The target is the YCII-related domain-containing protein from Bacillota, or possibly one domain of it: MSDNTESKTTSKMHFMLKSTPPRTTFHQDMTEEERDIMLNHIAYWTDKQKQGIALVFGPVLNPTAPQGLAIIEVENEAQVPILIAEDPAVITGIMTTEFYPMLATLPNQHA

The starting design is a 66-residue minibinder: SEKIERLRREIEELLDELVDLPEGDRETLEAQFERANSIDDPDVAIYALNWVAFVAEYELKEEERQ

Computed backbone of the complex, before any changes:
């Protein structure tokens, strides 16, 4: 039996995740429950940042279209829906997250 | 505004309570706070300050969990 030459490369892939809050005033009028969900959401993405999966994340400070952003690095696209589905803000329904592939130029490591 | 001043005081209190935060993480959070304080648009300032408060609160809860 021949070796399967369809082995996956170890090349990294990059995606931009865009999270939309339930209303444009969310940052001003969160309920106590919504505040607790947002703490779990931050914990989730902080953990992904520590794992090297989230290269950067945070709010995009556009007052007419507030959104959260994450730039992620994964080994295959199938990981992306799973990462989104496991976000506490998505599980509870307070945020809707879209994702788009992107090309990333990463910083040099020579210092 | 009253909201902005309340958020600033909350963040300052949280930062004072954070004693085990690694230097790089503290430097990042303080830079975000400084950036938020320079924003002229009050709605954008509130948005940025709320984020800083959330991150500071998360970090304090992590210290207390240890």
């Amino acid at each position: 039996m021949s070796d399967n030459t369809e082995s996956k490369t170890t090349s990294k892939m990059h995606f931009m995740l865009k999270s939309t809050p339930p209303r444009t005033t969310f940052h001003q009028d969160m309920t106590e429950e919504e505040r607790d969900i947002m703490l779990n959401h931050i914990a989730y993405w902080t953990d992904k940042q520590k794992q090297g999966i989230a290269l950067v994340f945070g709010p995009v400070l556009n007052p007419t279209a507030p959104q959260g952003l994450a730039i992620i690095e994964v080994e295959n696209e199938a990981q992306v829906p799973i990462l989104i589905a496991e976000d506490p803000a998505v599980i509870t329904g307070i945020m809707t997250t879209e994702f788009y592939p992107m090309l990333a130029t990463l910083p040099n490591q020579h210092a | 505004s009253e909201k902005i001043e309340r958020l600033r005081r909350e963040i300052e209190e949280l930062l004072d309570e954070l004693v085990d935060l690694p230097e790089g993480d503290r430097e990042t959070l303080e830079a975000q706070f400084e950036r938020a304080n320079s924003i002229d648009d009050p709605d954008v300032a509130i948005y940025a300050l709320n984020w800083v408060a959330f991150v500071a609160e998360y970090e304090l809860k992590e210290e207390e969990r240890q």

All structures and outcomes here are computed predictions, not experimental measurements.

## Mutant 1: F54->Y

Q: I'm deciding whether to order the binder's F54->Y mutant. Is it predicted to bind better or worse than its parent, the best design so far?

A: Worse; predicted binding drops, and the starting design remains the parent. F54, on the binder's third helix, nestles among target M30, R35, M38, L39 and I42. Tyrosine loses M38, although binder K3 gains a hydrogen bond to the target's Q28 backbone. The added hydroxyl probably fits poorly in this largely nonpolar patch.

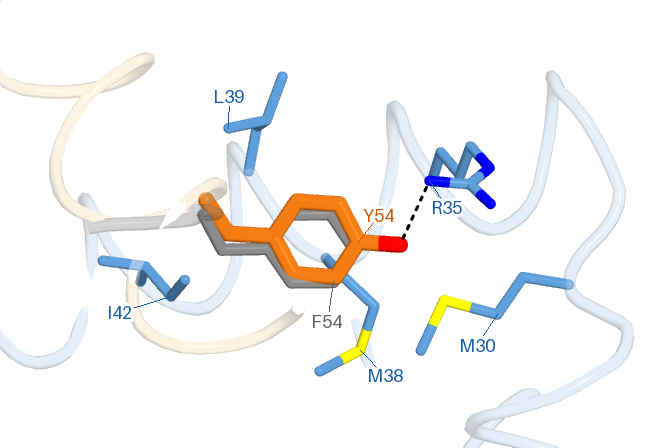
F54->Y, with the old side chain gray, the new one orange, and target M30, R35, M38, L39 and I42 blue. Each close-up shows one of several predicted models, with close polar atoms joined by dashes; the description keeps to bonds found in a majority of the models.

## Mutant 2: E10->D + D43->A

Q: Would E10->D + D43->A make a stronger or a weaker candidate?

A: Neither; it seems equivalent in the prediction and is not kept. Shortening E10, on the first helix, removes a marginal contact with target R35. On the third helix, alanine gives up D43's hydrogen bond to target Q28, but its backbone bonds to target H27, and binder K3 bonds to the Q28 backbone. These changes may offset one another.

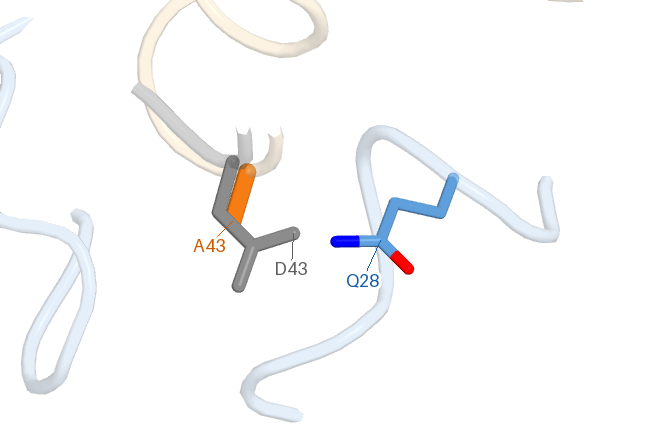
D43->A beside target Q28.

## Mutant 3: Y47->M + N50->Q

Q: Could you assess whether Y47->M + N50->Q, both on the third helix, makes a better or a worse binder?

A: A far better binder, as modelled, and the new parent. Methionine keeps target H27, L61 and P66, trades P59 and V60 for N62 and P63, and gives up tyrosine's hydrogen bond to the Q67 backbone. Glutamine loses N50's bond to the target's H27 backbone and only grazes the surface. Binder K3 gains contact with target Q28, as do binder D43 and I46 with H27. Flexible methionine may let the helix settle better, but neither replacement can be credited alone.

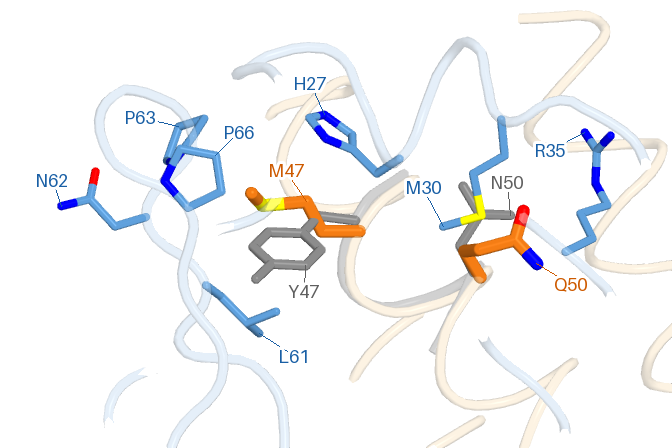
Y47->M + N50->Q among target H27, M30, R35, L61, N62, P63 and P66.

## Mutant 4: F54->W

Q: Is F54->W likely to harm binding?

A: Yes, it is predicted to be harmful, so F54 stays. Tryptophan still meets target M30, M38, L39 and I42 but loses R35. Its double ring may be too bulky to sit as phenylalanine does.

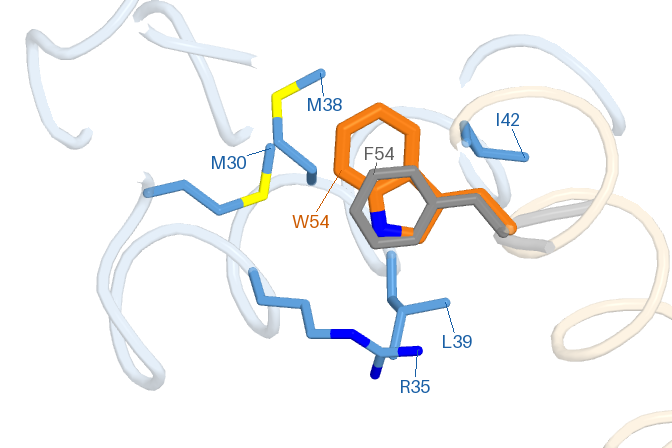
F54->W with target M30, R35, M38, L39 and I42.

## Mutant 5: K3->S + M47->W

Q: Which better describes K3->S + M47->W: a stronger binder than the parent, or a weaker one?

A: A weaker one, by prediction, and it is set aside. On the first helix, serine loses K3's packing and hydrogen bond with target Q28. Tryptophan trades target N62 and P63 for P59 and V60, resembling the earlier tyrosine. Either replacement could be responsible, and a new hydrogen bond from binder Q50 to target R35 does not rescue the pair.

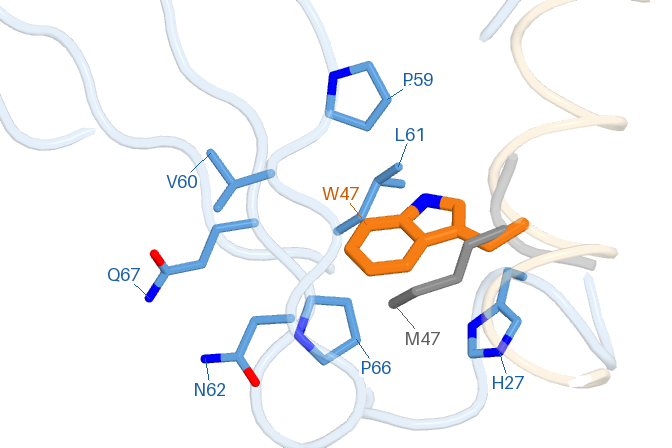
M47->W with target H27, P59, V60, L61, N62, P66 and Q67.

## Mutant 6: M47->S

Q: Before I order M47->S, should I expect it to bind better or worse than the parent?

A: Worse; computed binding drops, so M47 stays. Serine touches only target H27, abandoning the loop residues L61, N62, P63 and P66. This suggests that the position needs a long nonpolar side chain to reach that loop.

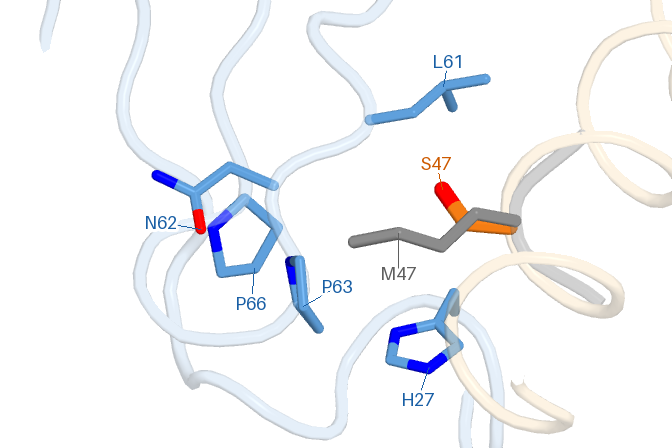
M47->S with target H27, L61, N62, P63 and P66.

## Mutant 7: I46->L + F54->Y

Q: Would I46->L + F54->Y be a stronger or a weaker candidate?

A: Weaker, the prediction suggests, and the parent stands. On the third helix, leucine lies against target H27 and Q28 just as I46 does. Tyrosine keeps F54's neighbors, while binder K3 stops packing against target Q28. The contacts explain little; tyrosine is the likelier cause, given mutant 1, but leucine is not tested alone.

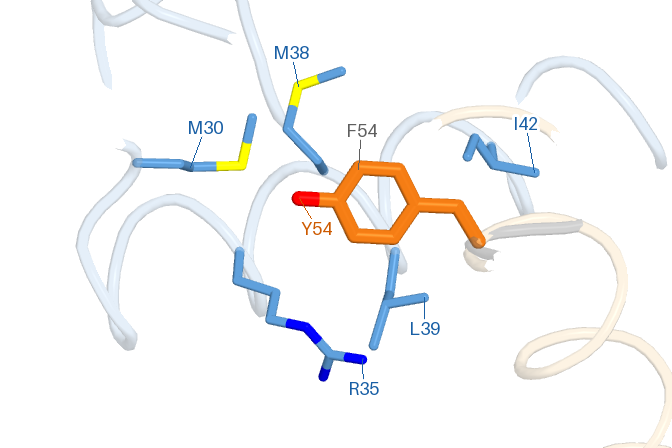
F54->Y amid target M30, R35, M38, L39 and I42.

## Mutant 8: Y58->V

Q: Can you judge whether Y58->V gives a better or a worse binder?

A: A better binder, as computed, and it becomes the parent. Toward the end of the third helix, valine keeps target I42 and A43 and exchanges T46 for L39. A compact nonpolar side chain seems to fit against this target helix more comfortably than a long aromatic one.

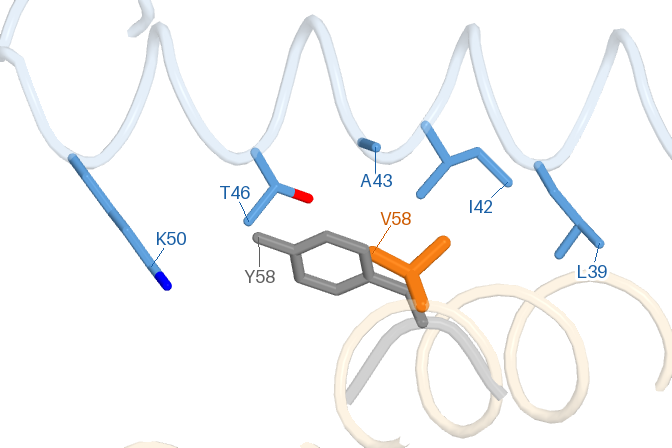
Y58->V with target L39, I42, A43, T46 and K50.

## Mutant 9: F54->Y

Q: With V58 now in the binder, is F54->Y likely to harm binding?

A: Yes, it is predicted to be very harmful and is not kept. As in mutant 1, tyrosine loses target M38, and here binder E10 also loses its salt bridge to target R35. The smaller neighbor at 58 apparently does nothing to accommodate the hydroxyl.

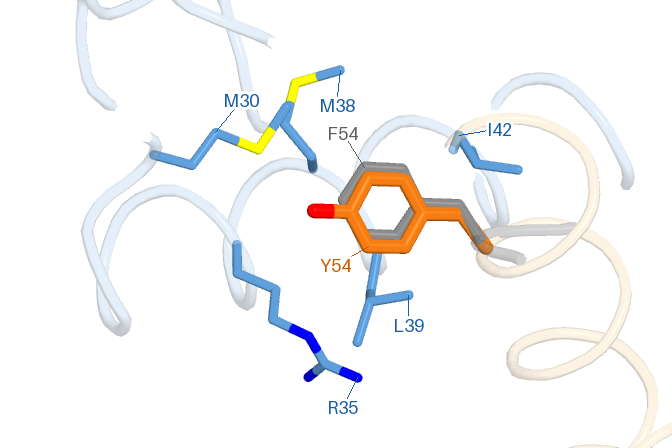
F54->Y facing target M30, R35, M38, L39 and I42.

## Mutant 10: M47->Y + V58->F

Q: Is M47->Y + V58->F better described as stronger or weaker than the parent?

A: Far weaker in predicted binding, so both replacements are dropped. Tyrosine regains the hydrogen bond to the target's Q67 backbone but trades P63 for P59. Phenylalanine shifts from target L39 to T46. Both rings restore contacts resembling the starting design's, plausibly undoing the earlier gains, though their shares cannot be separated.

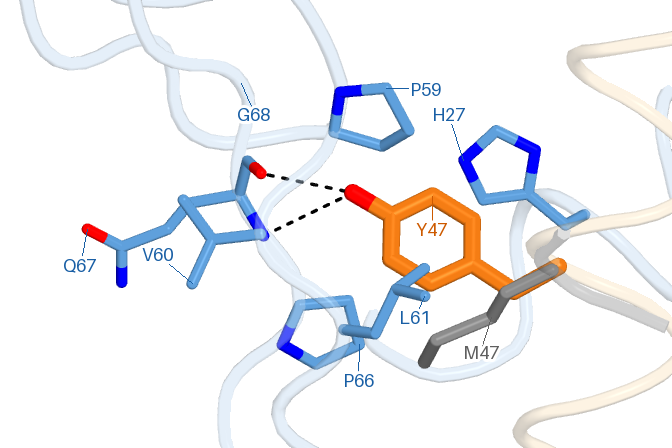
M47->Y with target H27, P59, V60, L61, P66, Q67 and G68.

## Mutant 11: K3->F

Q: I'm considering ordering K3->F. Is it expected to bind better or worse than the parent?

A: Neither; predicted binding is about the same, and K3 stays. Phenylalanine loses the hydrogen bond to the target's Q28 backbone and merely brushes H27 and Q28, while binder Q50 gains a bond to the H27 backbone. The lysine's bond appears dispensable or easily offset.

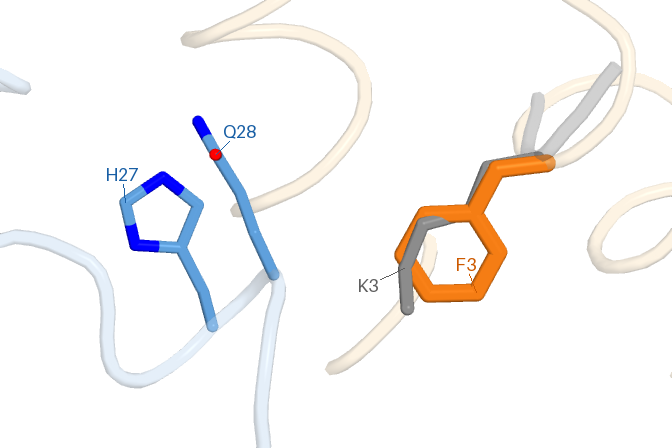
K3->F near target H27 and Q28.

## Mutant 12: Q50->Y

Q: Would Q50->Y be a stronger or a weaker candidate for binding?

A: Weaker, it seems from the prediction, so Q50 remains. Glutamine only skims target H27 and M30, whereas tyrosine presses against H27 and R35 and hydrogen-bonds to R35. These added contacts do not explain the decline.

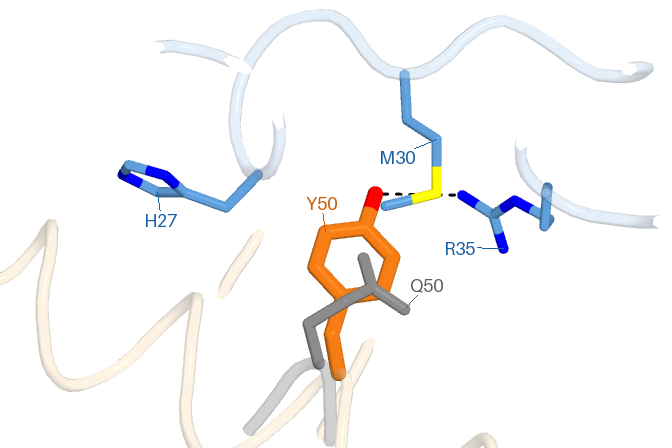
Q50->Y with target H27, M30 and R35.

## Mutant 13: D43->T

Q: Could you assess whether D43->T makes the binder better or worse?

A: Neither; it stays comparable as modelled, and the parent is unchanged. Aspartate rests against target H27 and hydrogen-bonds to H27 and Q28, while threonine contacts target P63 instead. Together with mutant 2, this suggests that the aspartate's bonds are not essential.

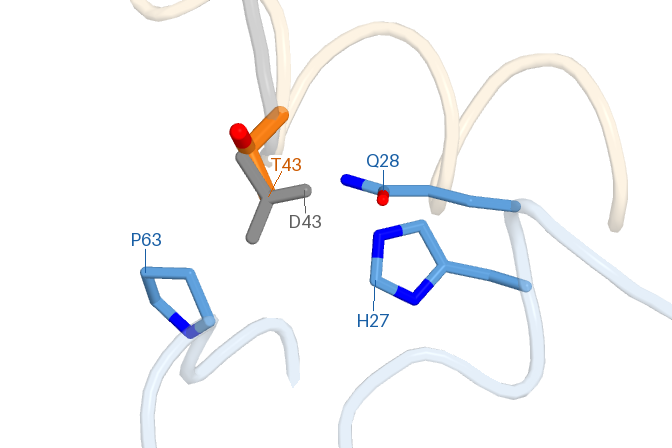
D43->T with target H27, Q28 and P63.

## Mutant 14: F54->M

Q: Is F54->M likely to harm binding?

A: No, it is predicted to be beneficial, and this mutant becomes the parent. Methionine keeps target M30, R35, M38, L39 and I42. Binder V55 now reaches target I42, and binder Q50 hydrogen-bonds to the target's H27 backbone. Since tyrosine and tryptophan both fare worse than phenylalanine, the patch probably has limited room and suits a slender, flexible nonpolar chain.

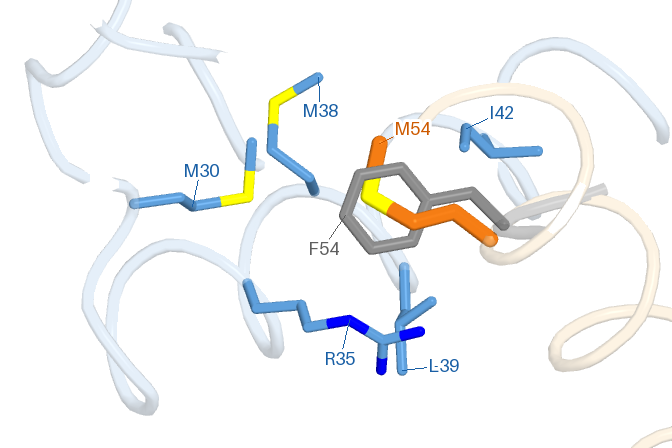
F54->M with target M30, R35, M38, L39 and I42.

## Mutant 15: M47->K + E57->Y

Q: Which better describes M47->K + E57->Y: a stronger binder than the parent, or a weaker one?

A: A weaker one, as computed, and it is discarded. Lysine keeps target H27 and hydrogen-bonds to the N62 backbone, but loses L61, P63 and P66. On the third helix, tyrosine keeps target L39 but cannot form E57's salt bridge to target R35. Either loss could outweigh the contacts that binder K3 and Q50 gain with target H27.

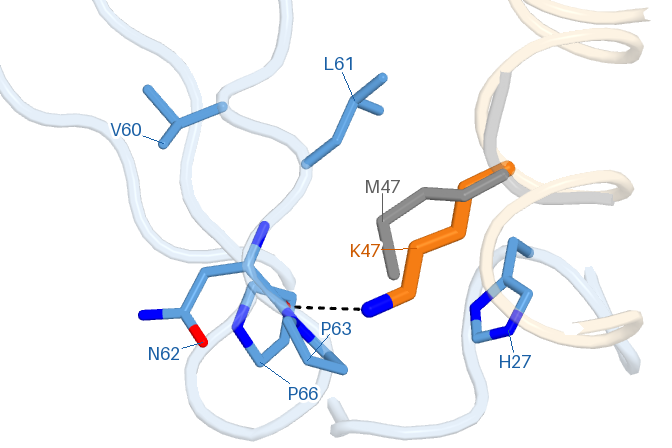
M47->K with target H27, V60, L61, N62, P63 and P66.

## Mutant 16: A48->Y

Q: If I order A48->Y, should I expect better or worse binding than the parent's?

A: Worse; modelled binding drops, so A48 stays. Both side chains meet target L61 from the third helix. With tyrosine, binder D43 loses its packing and hydrogen bond with target H27 and touches P63 instead. The large ring may nudge the helix out of place.

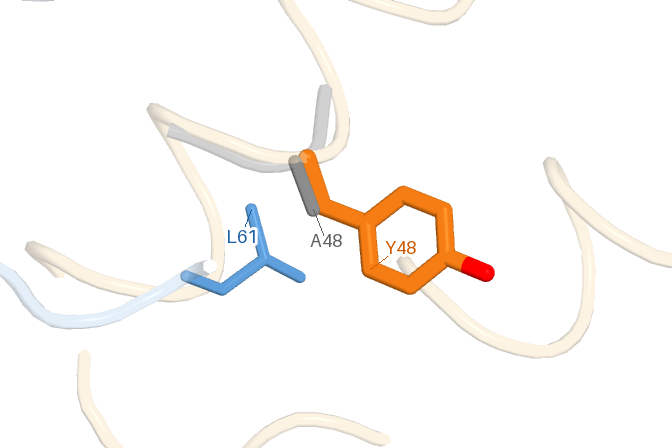
A48->Y beside target L61.

## Mutant 17: A53->E

Q: Would A53->E make a stronger or a weaker candidate?

A: Neither; it is predicted to be equivalent and is not kept. Alanine, on the third helix, scarcely reaches target R35. Glutamate forms a salt bridge with that arginine, but binder E10 loses its own, so one bridge seems simply to replace another. Binder K3 and Q50 also gain contacts with target H27, without evident benefit.

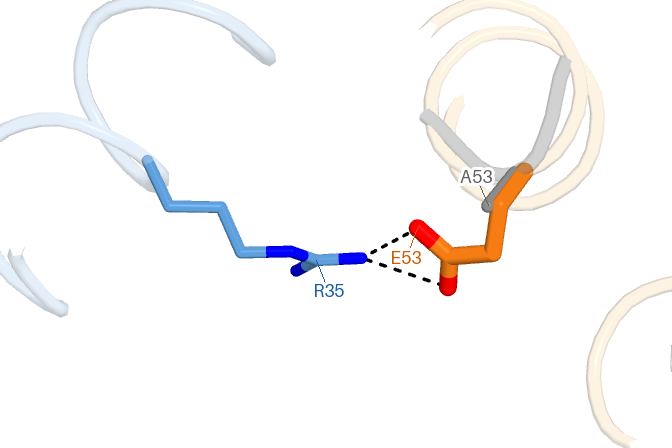
A53->E beside target R35.

## What the predictions favor

The best design is mutant 14, which carries Y47->M + N50->Q + F54->M + Y58->V. It is predicted to bind far better than the starting design, with a confidently modelled interface.

Its sequence is: SEKIERLRREIEELLDELVDLPEGDRETLEAQFERANSIDDPDVAIMALQWVAMVAEVELKEEERQ

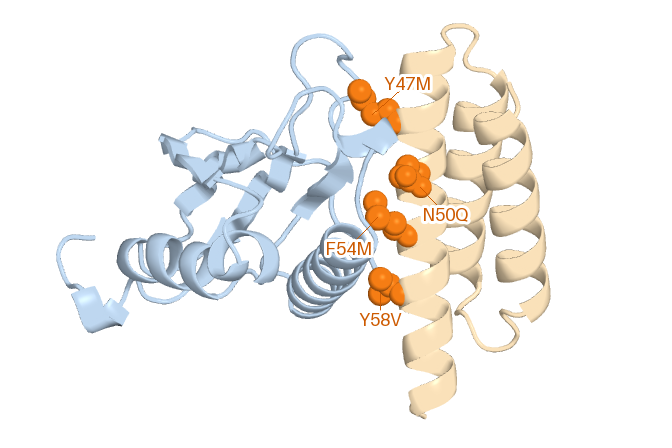
The final complex, with the target pale blue, the binder pale orange and the side chains that differ from the start as orange spheres.

The predictions favor an interface carried by nonpolar side chains on the binder's third helix. Methionine at 47 spans target H27 and the loop bearing L61, P63 and P66. Methionine at 54 fits the patch around target M38, and compact valine at 58 meets L39, I42 and A43. Alanine is preferred to tyrosine at 48. Binder W51, never varied, covers target I42, F57, G58 and P59.

Around this core, binder E10 and E57 pair with target R35, and binder D25 with target K50, though none is tested alone. Another acid near R35 adds no predicted benefit, and binder positions 3 and 43 tolerate some change. The predictions disfavor aromatic rings at 54 and 58, tyrosine at 48 or 50, and serine at 47. Aromatics and lysine at 47 also look unfavorable, although that evidence comes only from paired replacements.